Client: What is the target, and where is its site?

Consultant: It is a cyclase from Bacteroidota, possibly a single domain. The site spans helices, strands and adjoining loops.

Client: The target sequence is: MNVIVKVSMANYDKWKEAFDNHTERATICDESKTTVGKVTDTSCIVMLYDVDMQGMQELMGSEFMINLSKEMQIINEEMHSFSPLQP

The starting nanobody, numbered sequentially like the target, is: QLQLVESGGGLVQPGGSLRLSCEASGFTSDVSGSYWYRQAPGKQRELVAFISFRGRPVYADSVKGRFTISRDNAKNTVYLQMNSLRPEDTAIYYCAKFYFTESLFDTYWGKGTPVTVSS

Predicted structure:
């Protein structure tokens, strides 16, 4: 399943550094396709591909992610699935 | 219709207690956790507590030892027991759920319940 997320955070650059260093995400999706689009200094769009939805739920509810979200004020404002793109 | 409804907010003196409720309806085959967030005037929304579907809680450091999140799956309700309240706990409190099915993954927010801690 592919997932699009609208994300808010206190500081995009700090969030992006933490996001890029979170290597566990590769266990639940195809990181070669992961795409981040900055919207403002406090918001972005993330596209994740071939997501293991059970794994994603467990990652999002982990103590690591809860503490990181508090530290960086991360909110997943909207999350939607979408169909794979056809070439 | 998928819906989250908060209740139990109000005005309370410092050191007092409130119990917030979040009733969920329309969430079939749900294995997601539930969140409590809060937003004080002029501040960004912040996470307060999380509870997994199986009942394992996680708390923000600012509320540990004072707040307790719990759930009653038979009533589809998540609770936030807030003890030893302080003026800095004044905020609108929101419950949230990240819900998915085979073809859908969406975030649902309640409308919020206001809490004021003031002498």
């Amino acid at each position: 399943m592919n997932v699009i997320v609208k994300v808010s955070m206190a500081n995009y650059d700090k969030w992006k550094e933490a996001f890029d260093n979170h290597t566990e995400r590769a266990t639940i999706c195809d990181e070669s396709k992961t795409t981040v689009g900055k919207v403002t200094d406090t918001s972005c769009i993330v596209m994740l591909y071939d997501v293991d939805m059970q794994g994603m739920q467990e990652l999002m509810g982990s103590e690591f992610m809860i503490n990181l979200s508090k530290e960086m004020q991360i909110i997943n404002e909207e999350m939607h699935s979408f169909s794979p793109l056809q070439p | 219709q998928l819906q989250l409804v908060e209740s139990g907010g109000g005005l309370v003196q410092p050191g007092g207690s409130l119990r917030l409720s979040c009733e969920a309806s329309g969430f079939t085959s749900d294995v997601s956790g539930s969140y409590w967030y809060r937003q004080a005037p002029g501040k960004q929304r912040e996470l307060v507590a999380f509870i997994s579907f199986r009942g394992r809680p996680v708390y923000a450091d600012s509320v540990k030892g004072r707040f307790t999140i719990s759930r009653d799956n038979a009533k589809n309700t998540v609770y936030l027991q807030m003890n030893s309240l302080r003026p800095e706990d004044t905020a609108i409190y929101y419950c949230a759920k990240f819900y998915f099915t085979e073809s859908l993954f969406d975030t649902y927010w309640g409308k919020g319940t206001p809490v004021t801690v003031s002498s």

Consultant: All structures and outcomes here are computed predictions, plausible but unverified by measurement. Each step mutates the baseline, the best design so far.

Client: The starting binder has no reliable pose, so its contacts are unknown. How would you classify the effect of V58L in CDR2 with F98V in CDR3?

Consultant: Predicted binding decreases. No clear pose emerges to explain why.

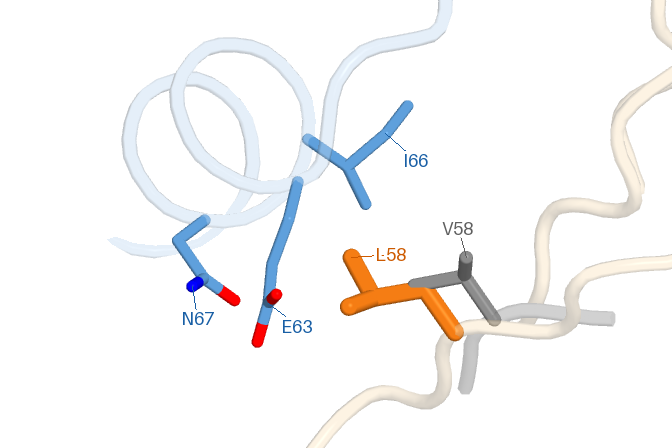
V58L near target Glu63, Ile66 and Asn67, with the old side chain gray, the new orange and the target blue. Each close-up shows one of several predicted models, with close polar atoms joined by dashes; the text follows the consensus of the predictions, so the two can differ.

Client: Still without known contacts, do S32T in CDR1 and R56N in CDR2 improve binding?

Consultant: No, predicted binding is worse, and placement remains uncertain. The start stays the baseline.

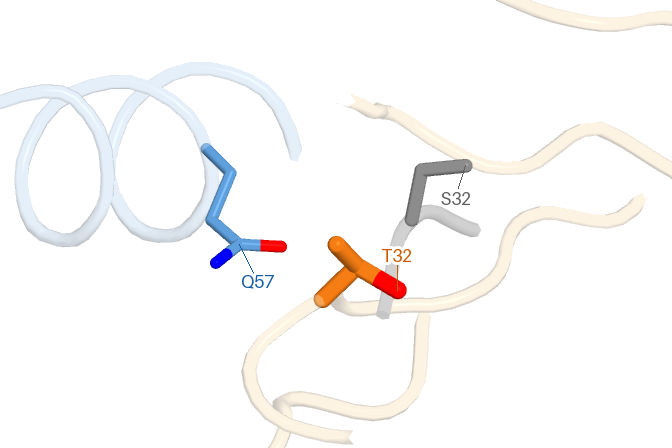
S32T near target Gln57.

Client: Do G33F in CDR1 and F98Y strengthen binding of that unplaced design?

Consultant: Yes, modelled binding strengthens, and both carry forward. A pose appears, with Phe33 against target Met60 and Gly61. Tyr98 meets target Met60, Asn76 and Met79, hydrogen bonding to Asn76's backbone. The added ring and hydroxyl could each help anchor the binder.

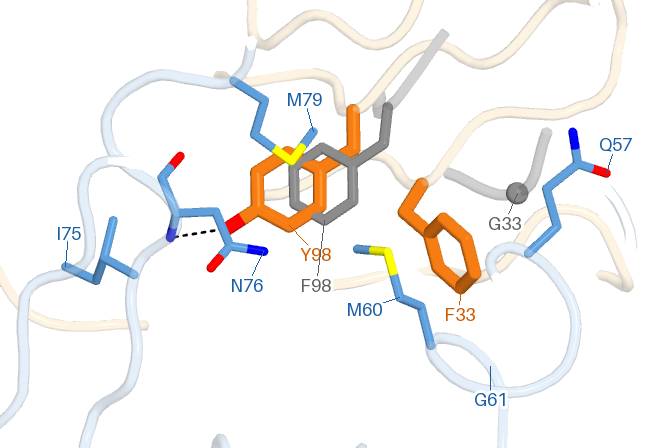
G33F and F98Y with target Met60, Gly61, Asn76 and Met79.

Client: In CDR1, Val31 touches target Gln57. In CDR3, Thr107 hydrogen bonds to target Asn76's backbone and contacts Glu77, Glu78 and Met79. Will V31S and T107K let the binder engage more strongly?

Consultant: No, far less strongly in the prediction, and the pose becomes unreliable. Lysine may be too long to replace threonine's bond, though V31S could contribute.

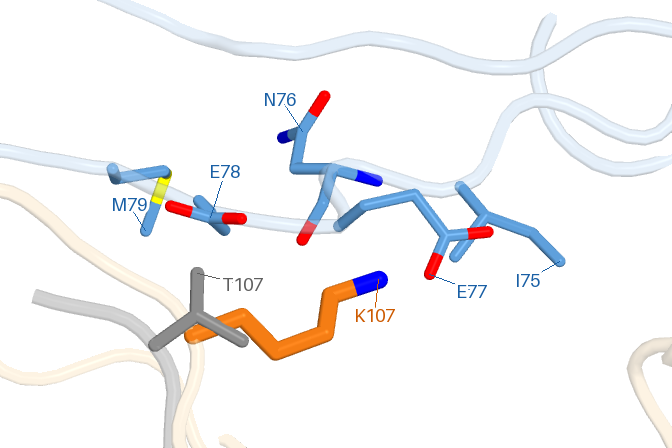
T107K laid onto the earlier pose, near target Asn76, Glu77 and Met79.

Client: In CDR3, Ser103's backbone hydrogen bonds to target Ser81. Would S103Y with T107Y, replacing that same threonine, be expected to raise or lower binding?

Consultant: Lower it greatly, most likely. No dependable pose remains, perhaps because the rings crowd the target's strands.

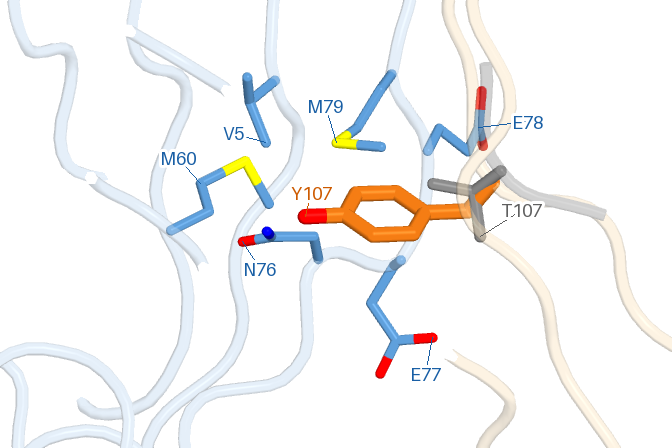
T107Y laid onto the earlier pose, near target Asn76, Glu77 and Met79.

Client: In CDR3, Phe100 rests on target Gln57 and Met60, while Glu102 grazes target Met1. How do F100Y and E102D alter the interaction?

Consultant: The predicted interaction is greatly diminished, with no settled pose. Burying a hydroxyl may be costly, but the mutations' effects aren't separated.

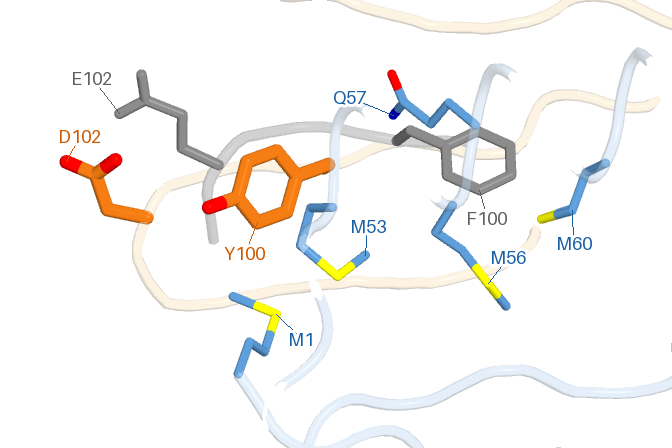
F100Y and E102D with target Met1, Gln57 and Met60.

Client: Asp106 in CDR3 only brushes target Met79 and His80. How would you classify D106L?

Consultant: Computed binding decreases, and placement becomes uncertain. Such faint contacts don't explain the loss.

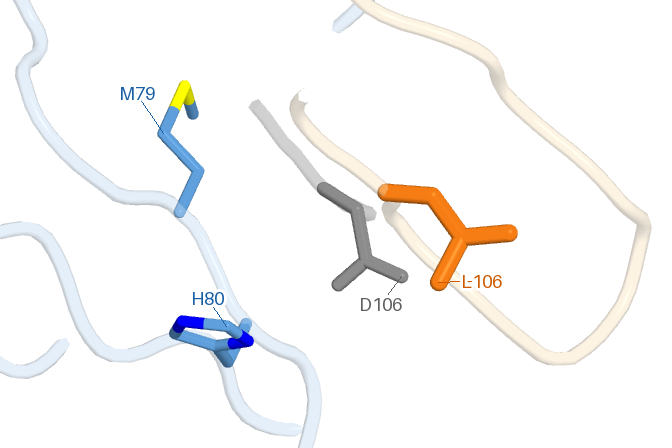
D106L beside target Met79 and His80.

Client: Val58 touches target Ile66 and Lys70, and Phe100 still meets target Gln57 and Met60. Does pairing V58L with F100Y improve binding?

Consultant: No, predicted binding is far worse, without a trustworthy pose. Both mutations recur in losing pairs, suggesting poor fit, but neither appears alone.

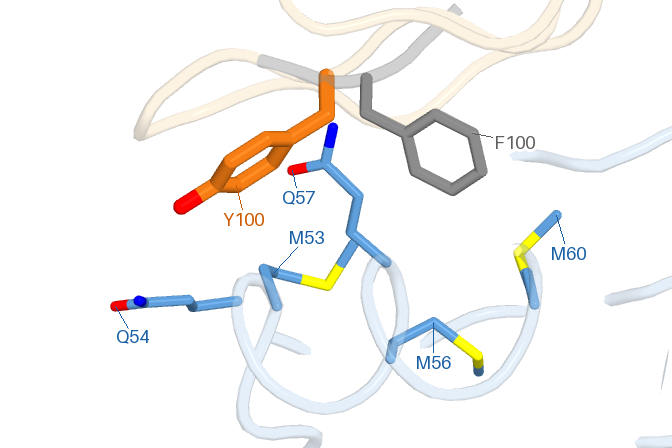
F100Y near target Met56, Gln57 and Met60.

Client: Does F100I, replacing that same ring, strengthen binding?

Consultant: Yes, modelled binding strengthens greatly, making this the baseline. Ile100 keeps those contacts, adds target Met56 and Met79, and hydrogen bonds through its backbone to Gln57. Binder Phe33 and Phe53 also reach target Gln57, while binder Val31 leaves it. A compact, branched hydrophobe probably fits among these methionines better than a ring.

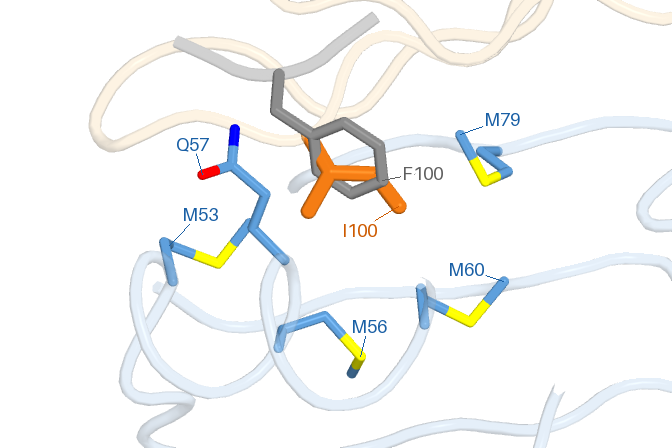
F100I among target Met56, Gln57, Met60 and Met79.

Client: Asp30 in CDR1 has no lasting target contact. Will D30G let the binder engage more strongly?

Consultant: No, far less strongly, by prediction. Gly30 also stays clear of the target, but binder Ile100 loses target Met56 and Met79. Binder Phe105 trades target Val5 for Met60 and hydrogen bonding with Ser81. Glycine may loosen CDR1 and indirectly disturb CDR3.

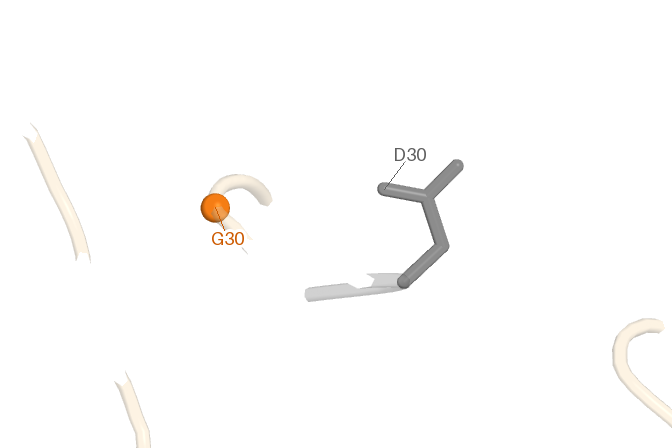
D30G, with the old binder laid onto the new pose and no target residue close enough to draw.

Client: Phe50 in CDR2 lies against target Ile66. Would F50R be expected to raise or lower binding?

Consultant: Lower it sharply, most likely. The pose becomes unreliable, plausibly because a charge replaces hydrophobic packing.

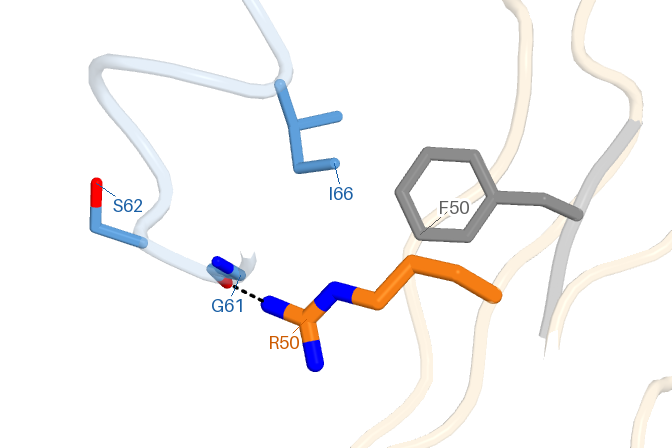
F50R near target Gly61, Ser62 and Ile66.

Client: In CDR2, Tyr59's backbone hydrogen bonds to target Lys70. In CDR3, Phe105 nestles among target Val3, Val5, Met53, Met79 and His80. How do Y59W and F105L alter the interaction?

Consultant: The computed interaction is diminished. Trp59 keeps its bond, while Leu105 gains backbone bonding to target Ser81 but loses Val5 and His80. Binder Arg56 and Thr107 lose their salt bridge and hydrogen bond, respectively. Leucine may underfill the hydrophobic patch.

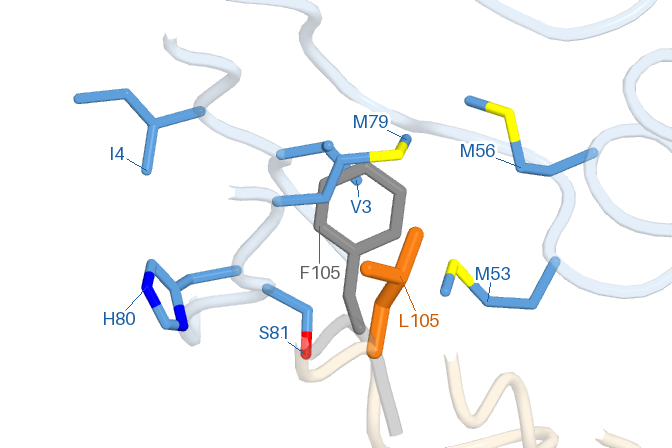
F105L with target Val3, Met53, Met79 and Ser81.

Client: The baseline's Arg56 forms a salt bridge with target Glu63. How would you classify R56K with F105V, in that same patch?

Consultant: Predicted binding decreases. Lys56 makes no lasting contact, and Val105 loses target Val5 and Met53 despite backbone bonding to Ser81. Either loss could matter.

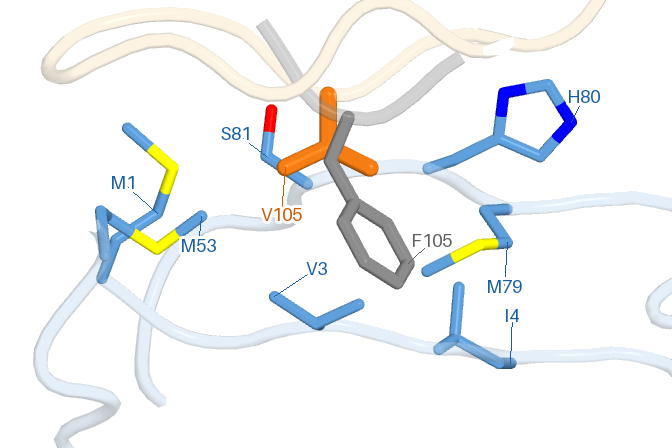
F105V with target Val3, Met79, His80 and Ser81.

Client: Val58 now touches target Ile66, and Asp106 skims target Met79. Do V58D and D106A improve binding?

Consultant: Yes, predicted binding improves, and both join the baseline. Asp58 keeps target Ile66 and forms a salt bridge with Lys70, while Ala106 remains peripheral. Binder Arg56 and Asp61 lose their bridges to target Glu63 and Lys70. The new charge pair may be better placed, though alanine could contribute.

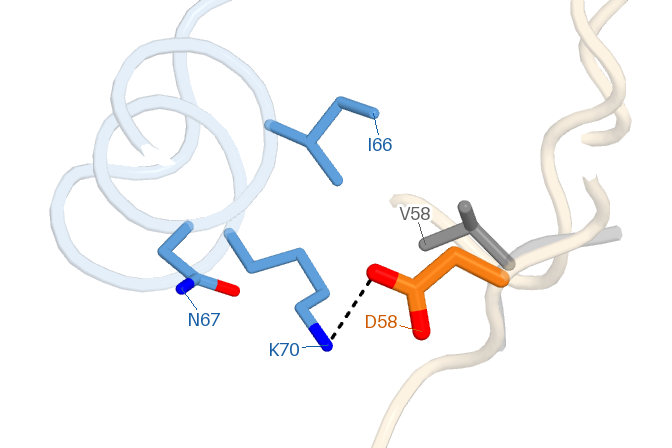
V58D beside target Ile66, Asn67 and Lys70.

Client: Arg56 now lacks a steady partner, and Ala106 grazes target Met79. Do R56K and A106R strengthen binding?

Consultant: Yes, modelled binding strengthens, and both are kept. Lys56 brushes target Glu63, and Arg106 brushes target Met79 and His80. Binder Phe105 gains a backbone-to-backbone hydrogen bond with target His80, so the benefit may be indirect.

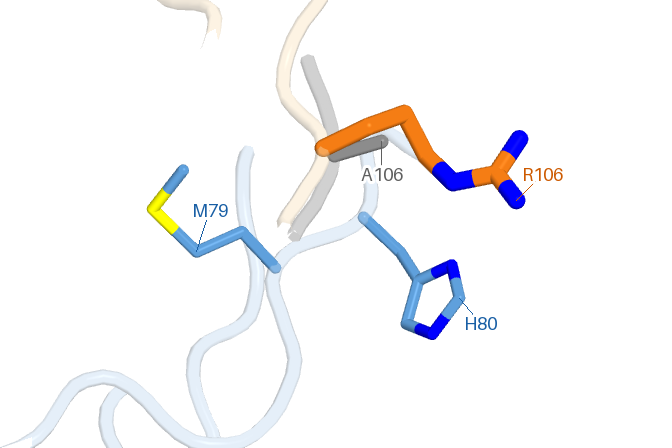
A106R beside target Met79 and His80.

Client: Ile100 contacts target Met56, Gln57, Met60 and Met79, while Leu104 in CDR3 skims target Met1 and Met53. Will I100T and L104D let the binder engage more strongly?

Consultant: No, far less strongly in the prediction. Thr100 retains only packing against target Gln57, and Asp104 hardly reaches target Met1 and Ser81. Added polarity probably suits this methionine-rich surface poorly.

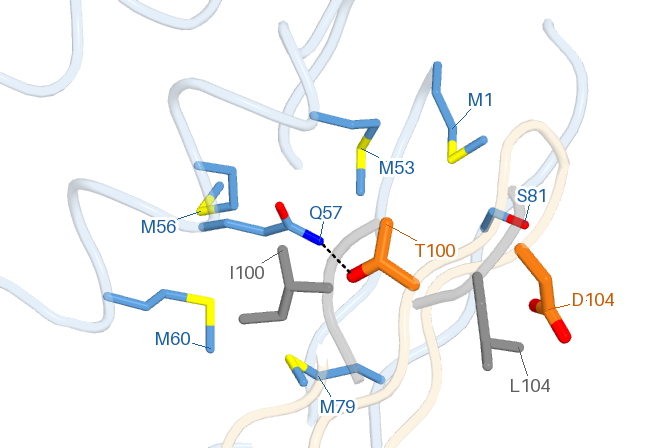
I100T and L104D with target Met1, Met56, Gln57 and Met60.

Client: Phe33 covers target Gln57, Met60 and Gly61. Would F33V be expected to raise or lower binding?

Consultant: Lower it greatly, most likely. Val33 makes no persistent contact and seems too short to reach the helix.

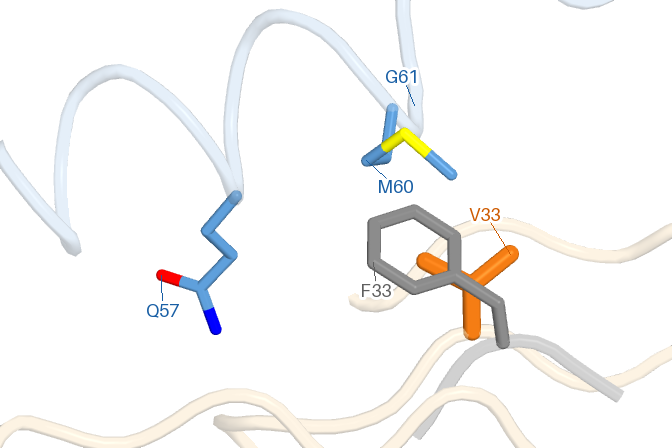
F33V near target Gln57, Met60 and Gly61.

Client: Phe105 occupies its hydrophobic patch and bonds to target His80's backbone. How does F105V alone alter the interaction?

Consultant: The predicted interaction is diminished. Val105 gains target Met56 and backbone bonding to Ser81, but loses Val5 and His80. The ring's reach apparently matters more.

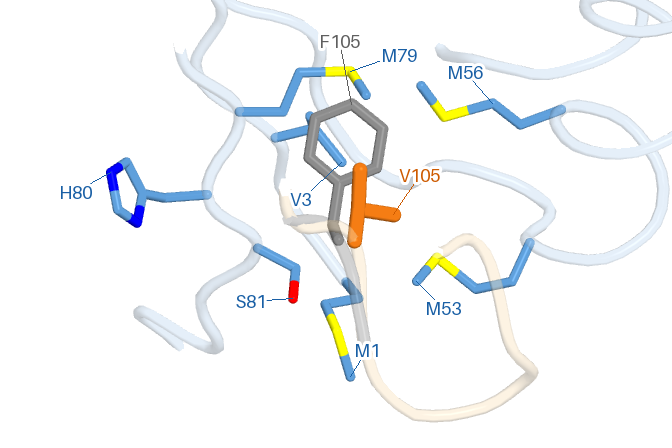
F105V with target Val3, Met53, Met56, Met79 and Ser81.

Client: Which design is best overall?

Consultant: The one carrying G33F, R56K, V58D, F98Y, F100I and D106R, the last by way of alanine. It has a confidently modelled interface and far better predicted binding than the start.

Its sequence is: QLQLVESGGGLVQPGGSLRLSCEASGFTSDVSFSYWYRQAPGKQRELVAFISFRGKPDYADSVKGRFTISRDNAKNTVYLQMNSLRPEDTAIYYCAKYYITESLFRTYWGKGTPVTVSS

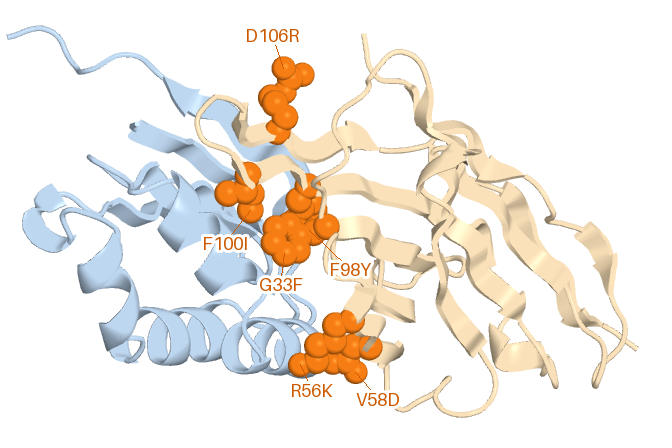
The final complex, target pale blue and binder pale orange, with side chains that differ from the start as orange spheres.

Client: What does this target want from a binder?

Consultant: The predictions favor well-fitted hydrophobes on its methionine-rich face: rings at binder positions 33 and 105, and branched isoleucine at 100. Binder Tyr98 and Thr107 add hydrogen bonds to target Asn76's backbone.

They also favor binder Phe50 against target Ile66, and probably an acid at 58 facing target Lys70. The binder's framework participates too: Tyr37, Arg45 and Trp109 surround target Ile75, and that arginine pairs with target Glu77.

The predictions argue against shrinking binder residues 33 or 105, and against arginine at 50, glycine at 30 or leucine at 106. Hydroxyl-bearing residues at 100 and large ones at 107 also look unfavorable, although that evidence comes only from paired mutations.